The starting design was a 75-residue minibinder that laid two helices and their connecting loop against a bacterial rhodanese domain protein.

Target: MQPITKHQLKKMNEVEHEDFVLINVLPQDDFNKKHIRTSINIPYTKDNFAQLVELVAGSKERKIVVYCASFECNASPQAAEKLDEAGFKQVYDYEGGTKDWFEG

Starting binder: GGEEEVTEENMSPRQRRFLRRALREFIRRARRRMPGISREEAIDSAKDFAADKARRAGRRPASRRVVERMFNELQ

Predicted structure:
Amino acid sequence: MQPITKHQLKKMNEVEHEDFVLINVLPQDDFNKKHIRTSINIPYTKDNFAQLVELVAGSKERKIVVYCASFECNASPQAAEKLDEAGFKQVYDYEGGTKDWFEG
Amino acid sequence: GGEEEVTEENMSPRQRRFLRRALREFIRRARRRMPGISREEAIDSAKDFAADKARRAGRRPASRRVVERMFNELQ
């Protein structure tokens, strides 16, 4: 897993047009209140979390970016660890989360 | 998400074909990789899968209601 910044995430999408999946790992209620527009929601606490990520992404070879609420939120580093342990090859953690995206 | 979603009332034939293709692929993968997935979880995941496909193609994602209806049609 590699941490990335807001700038790096914007560059991946807007400049490089990289093929990646952006995942909000919080509960659905938190996602519905506020989220990065291009992201999908898969709560990291689901027993089948890694299986759902692979199903949605299509393979473990794909670039996966996870995020949660803020730099203080532990959900995204824990989600990234689960994906690393499940054999995903390119896992990134946008540590600044929703707060940094809209405020920073 | 939200107001930018494709609904039953505004779905064009091109958007319908795109969504149908994405959902057929999802169903095939889900049957192979997660045969025990619950119906509701399958529909939620199908929406996410189709939304990812739509984003990559520069298209608007379909609402959950549209996804659920088409998912049912393809069963």

Phe26 and Ala30 of binder helix 1 rested on target Leu55, while the loop's Met34 lay against target Leu52. Helix 2 covered target Ile40 and Val56, and salt bridges flanked this hydrophobic patch. Nothing here was measured; all structures and effects are predictions. Each candidate was built on the best design so far, called the reference, and every replacement was in the binder.

## Candidate 1: position 48

Asp48→Tyr changed a helix 2 residue lying against target Ile40 and Val56. Relative to the starting design, it greatly strengthened the predicted association and became the reference. Tyrosine kept both contacts and added a hydrogen bond to the backbone of target Asn41. An aromatic ring probably suited these hydrophobic neighbors better than a carboxylate, which is costly to remove from water.

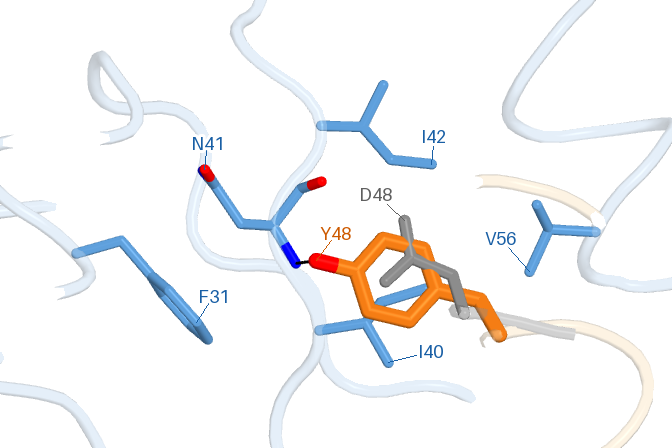
Asp48→Tyr, with the old side chain gray, the new one orange, and target residues including Ile40, Asn41 and Val56 blue. These views use one predicted model apiece and draw its polar contacts as dashes; the description keeps to bonds found in a majority of the models.

## Candidate 2: position 33

Consider Arg33→Tyr, at the helix 1 salt bridge to target Glu54. It made modelled binding far worse and was dropped. Tyrosine found no stable partner, so the position apparently surrendered its bridge for nothing in return.

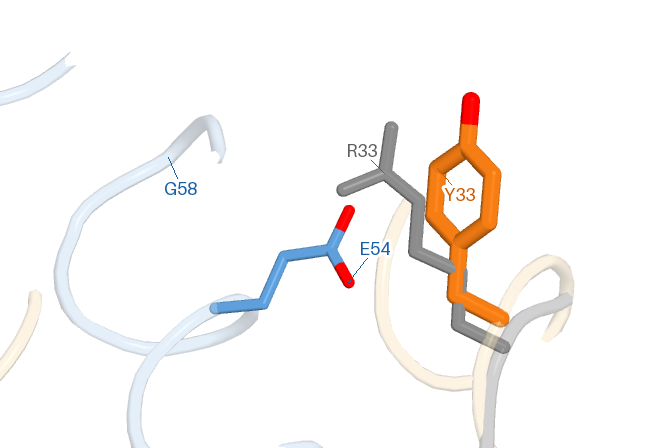
Arg33→Tyr beside target Glu54 and Gly58.

## Candidate 3: positions 33 and 41

Arg33→Lys shortened the partner of target Glu54, while Glu41→Asp shortened a helix 2 residue contacting target Lys46 and Asn48. The predicted effect was favorable, and both entered the reference. The salt bridges to Glu54 and Lys46 survived. Asp41 lost the Asn48 hydrogen bond, but it and binder Ile37 now touched target Leu52. Closer packing may have helped, though neither replacement was tested alone.

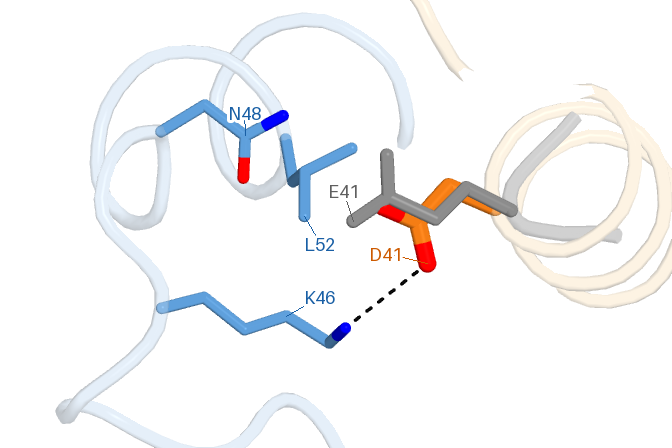
Glu41→Asp with target Lys46, Asn48 and Leu52.

## Candidate 4: positions 48, 49 and 52

Tyr48→Thr, Phe49→Leu and Asp52→Glu altered helix 2, where the rings covered target Ile40, Asn41 and Val56 and the acid paired with target Arg62. Computed affinity was lower than that of the reference, which stayed. Leu49 still met Val56 and Glu52 still bridged Arg62, but Thr48 lost Asn41. Removing the large ring at 48 was a plausible, unisolated cause.

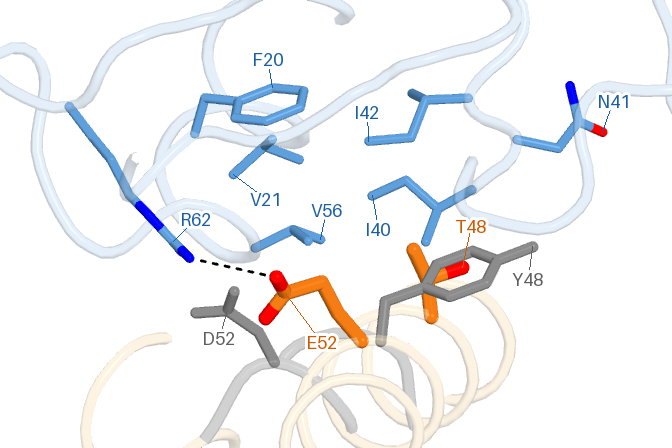
Tyr48→Thr and Asp52→Glu near target Ile40, Asn41, Val56 and Arg62.

## Candidate 5: positions 34, 37 and 55

Met34→Val and Ile37→Val shrank loop residues sharing target Leu52, with methionine also reaching target Asn48, Gln51 and Leu55. Arg55→Lys changed a helix 2 partner of target Asp19. Predicted recognition was much poorer than in the reference, and none was kept. The binder shifted, neither valine reached Leu52, and Lys55 bonded to the backbone of target Ser39 instead of Asp19. The loop probably needed longer side chains.

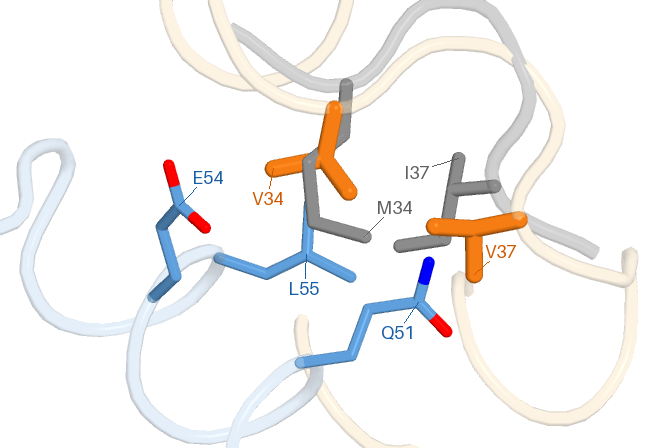
Met34→Val and Ile37→Val near target Gln51, Glu54 and Leu55, with the old binder superimposed on the new pose.

## Candidate 6: positions 2 and 49

Gly2→Glu changed a loop residue with no regular target partner, and Phe49→Tyr added a hydroxyl to the ring on target Val56. Together they barely altered the predicted association, so the reference stood. Glu2 stayed free and Tyr49 kept Val56, suggesting that either ring served.

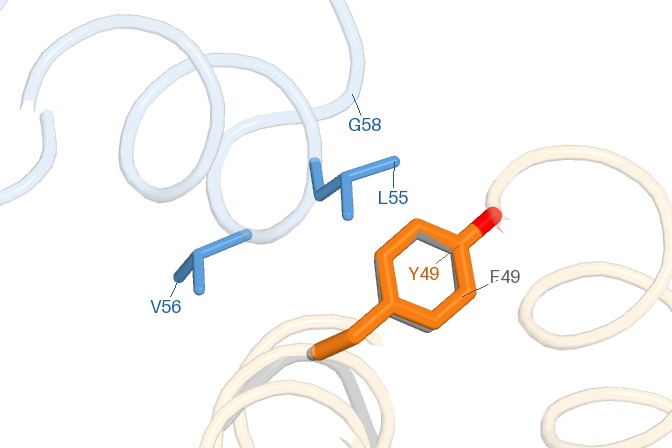
Phe49→Tyr with target Leu55, Val56 and Gly58.

## Candidate 7: position 45

Take Ser45→Thr, at a helix 2 site that only grazed target Leu52 and Val56. It worsened modelled binding and was discarded, even though threonine settled against target Leu55 and Val56. The contacts did not explain the loss; crowding or threonine's weaker helix preference might.

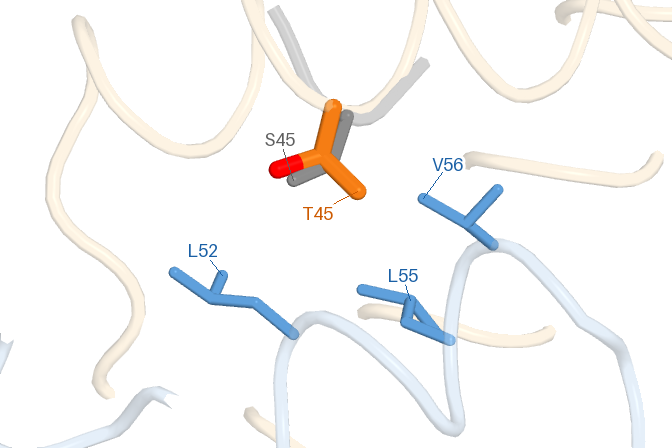
Ser45→Thr among target Leu52, Leu55 and Val56.

## Candidate 8: position 2

Gly2→Glu was tried alone, at a site without lasting target contact. The prediction was essentially no effect, and it was not adopted. Glutamate likewise found no partner, presumably lying outside the interface.

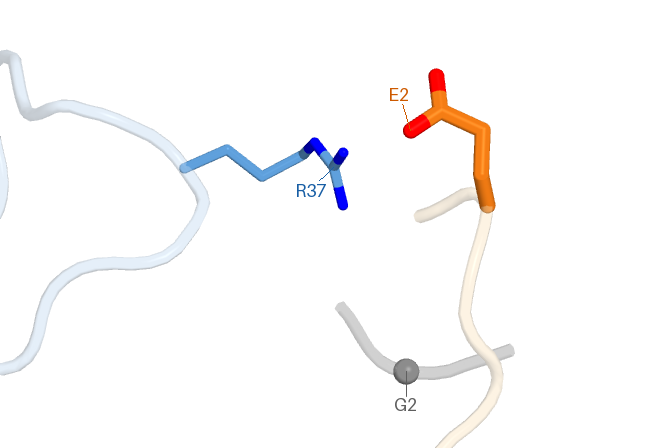
Gly2→Glu and target Arg37, with the old binder overlaid on the new pose.

## Candidate 9: positions 33 and 62

Lys33→Ile removed the charge paired with target Glu54, and Ala62→Tyr enlarged a noncontacting loop residue. Computed affinity seemed about the same, leaving the reference in place. Ile33 lay against target Gln51, Glu54 and Leu55, and its backbone hydrogen-bonded to Gln51, while Tyr62 stayed free. Packing may therefore have compensated for the salt bridge, as tyrosine at 33 had failed to do.

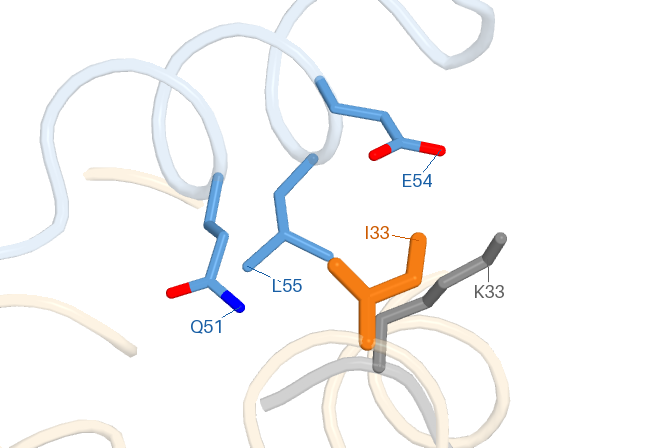
Lys33→Ile beside target Gln51, Glu54 and Leu55.

## Candidate 10: position 49

Phe49→Tyr, on its own, modified the ring against target Val56. Predicted recognition roughly equalled that of the reference, which kept phenylalanine. Tyrosine made the same contact, its hydroxyl apparently adding nothing.

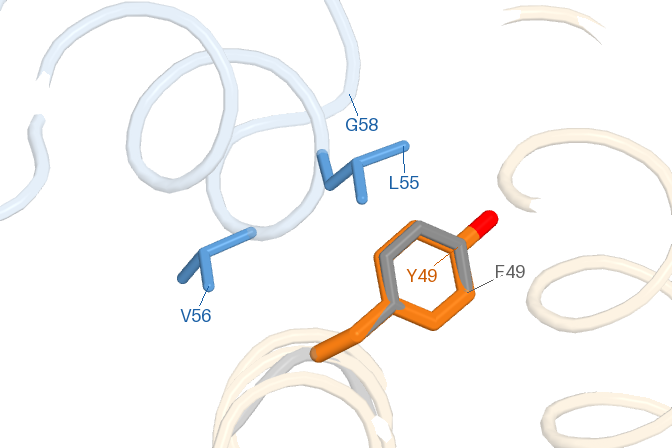
Phe49→Tyr near target Leu55, Val56 and Gly58.

## Candidate 11: positions 30, 41 and 56

Ala30→Gln enlarged a helix 1 contact with target Leu55, while Asp41→Ala and Arg56→Leu neutralized the helix 2 partners of target Lys46 and Asp19. The set greatly weakened the predicted association and was rejected. Gln30 still touched Leu55, but Ala41 lost contact and Leu56 only brushed Asp19. The missing salt bridges were the likeliest cause, though the effects could not be separated.

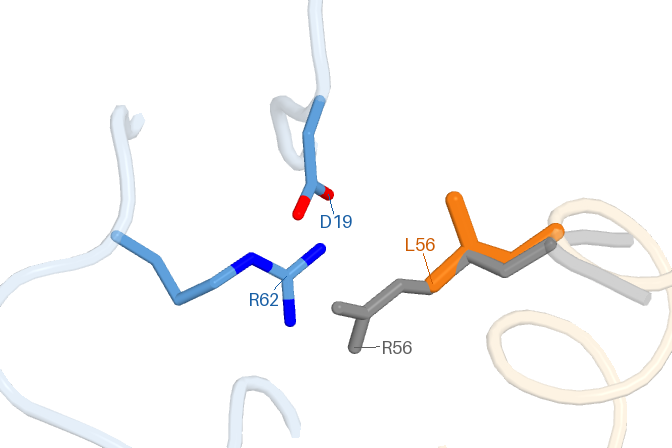
Arg56→Leu with target Asp19 and Arg62.

## Candidate 12: positions 26 and 34

Consider Phe26→Met and Met34→Tyr, where both old residues touched target Leu55, and Met34 also met target Asn48, Gln51 and Leu52. The pair made modelled binding far worse and was dropped. Met26 kept Leu55, while Tyr34 hydrogen-bonded to target Glu54 but left Asn48 and Leu52. The binder moved, and its Asp41 lost target Lys46. Possibly a rigid ring could not fit where flexible methionine had.

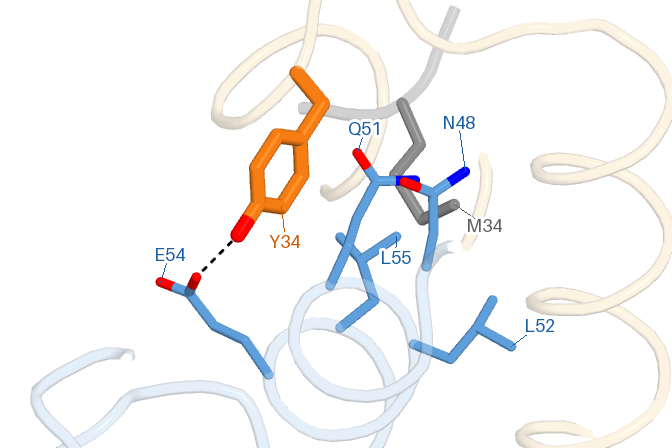
Met34→Tyr among target Asn48, Gln51, Leu52, Glu54 and Leu55.

## Candidate 13: positions 2, 51 and 62

Gly2→Glu and Ala62→Phe in loops accompanied Ala51→Phe in helix 2; none of the old residues consistently touched the target. The predicted effect was favorable, and all three entered the reference. Only Phe51 reached the target, at Thr38 and Ile40, so extended packing there was the likely, though unisolated, source. Binder Tyr48 lost its hydrogen bond to target Asn41, suggesting that bond was dispensable.

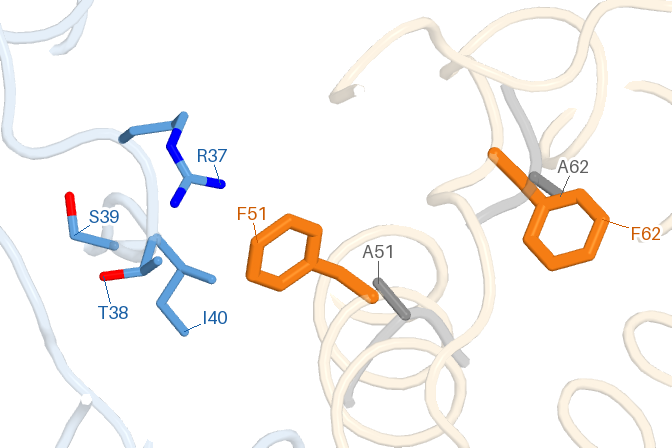
Ala51→Phe and Ala62→Phe with target Arg37, Thr38, Ser39 and Ile40.

## Candidate 14: positions 3, 49 and 52

Glu3→Phe changed a loop residue grazing target Arg37, Phe49→Ile the ring on target Val56, and Asp52→Ala the partner of target Arg62. Computed affinity was far lower, so the reference stayed. Phe3 found no partner, Ile49 kept Val56, and Ala52 lost the bridge. The binder shifted, also separating its Lys33 from target Glu54. Losing the acid probably mattered, since Arg62 had been lying near binder arginines.

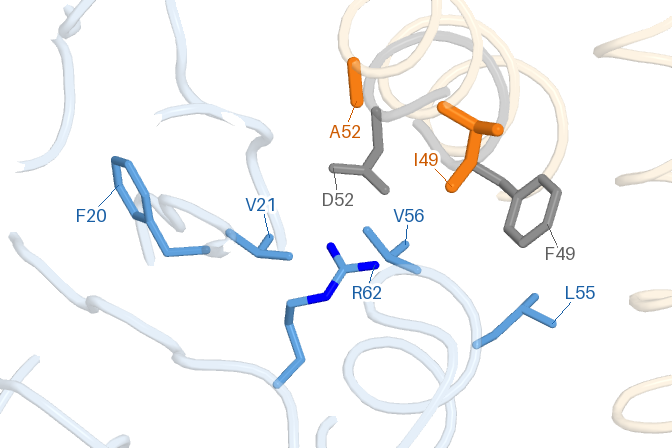
Phe49→Ile and Asp52→Ala near target Leu55, Val56 and Arg62.

## Candidate 15: positions 3, 48 and 55

Glu3→Ala, Tyr48→Phe and Arg55→His changed residues that respectively grazed target Arg37, covered target Ile40, Asn41 and Val56, and bonded to the backbone of target Phe20. Predicted recognition about matched the reference, which was retained. Ala3 was free, Phe48 kept Ile40 and Asn41, and His55 leaned on target Thr38 instead. At 48, the ring seemed more important than the hydroxyl.

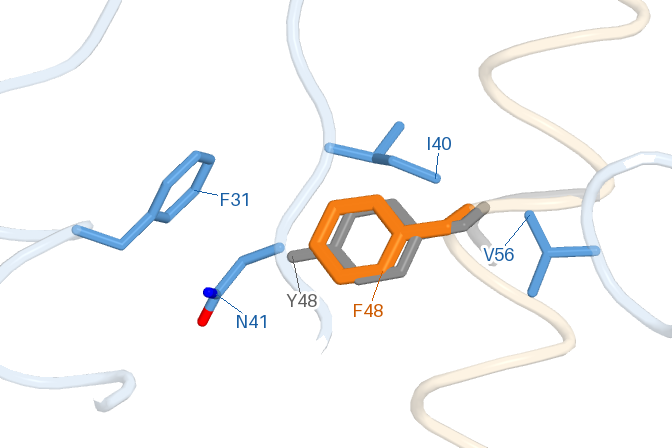
Tyr48→Phe with target Phe31, Ile40, Asn41 and Val56.

## Candidate 16: positions 26 and 29

Phe26→Asp and Arg29→Lys changed helix 1 contacts with target Leu55 and the backbone of target Gly58. They greatly weakened the predicted association and were discarded. Neither new residue held a contact, the binder repositioned, and its Phe51 left target Ile40. Aspartate was probably a poor neighbor for leucine, although lysine may have contributed.

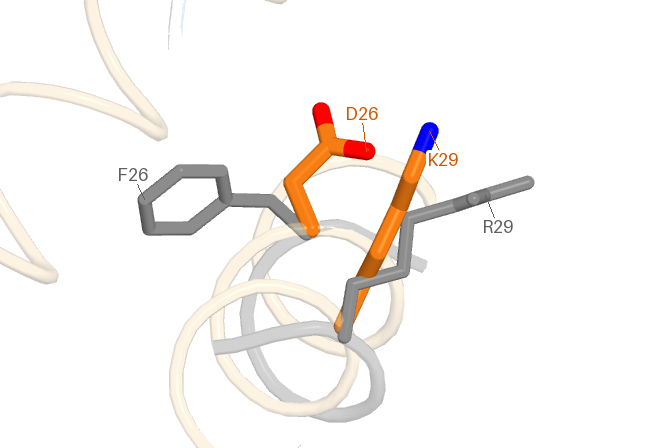
Phe26→Asp and Arg29→Lys, with the old binder superimposed on the new pose.

## What the predictions favored

Candidate 13 was the overall best, with a confidently modelled interface and far better predicted binding than the start. It carried Gly2→Glu, Arg33→Lys, Glu41→Asp, Asp48→Tyr, Ala51→Phe and Ala62→Phe.

Final binder: GEEEEVTEENMSPRQRRFLRRALREFIRRARRKMPGISREDAIDSAKYFAFDKARRAGRRPFSRRVVERMFNELQ

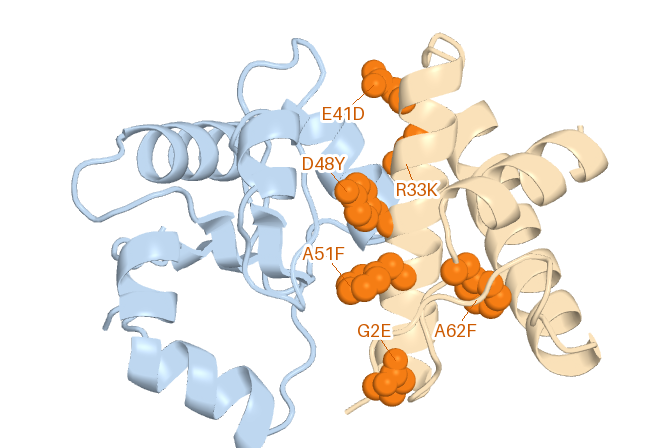
The final complex, with the target pale blue, the binder pale orange and side chains differing from the start as orange spheres.

The predictions favored covering target Ile40, Leu52, Leu55 and Val56 with hydrophobic side chains. On the binder, that meant an aromatic ring at 48 most clearly, phenylalanine or tyrosine at 49, and probably Phe26, Met34 and Phe51. Around that patch, they favored acids at 41 and 52 facing target Lys46 and Arg62, and apparently arginines at 29 and 56. Position 33 accepted lysine's salt bridge or isoleucine's packing, while 2 and 62 seemed to matter little. The choices to avoid were aspartate at 48, tyrosine at 33 and threonine at 45, along with combinations that shortened the loop's side chains, put tyrosine at 34 or an acid at 26, or removed salt bridges without compensating contacts.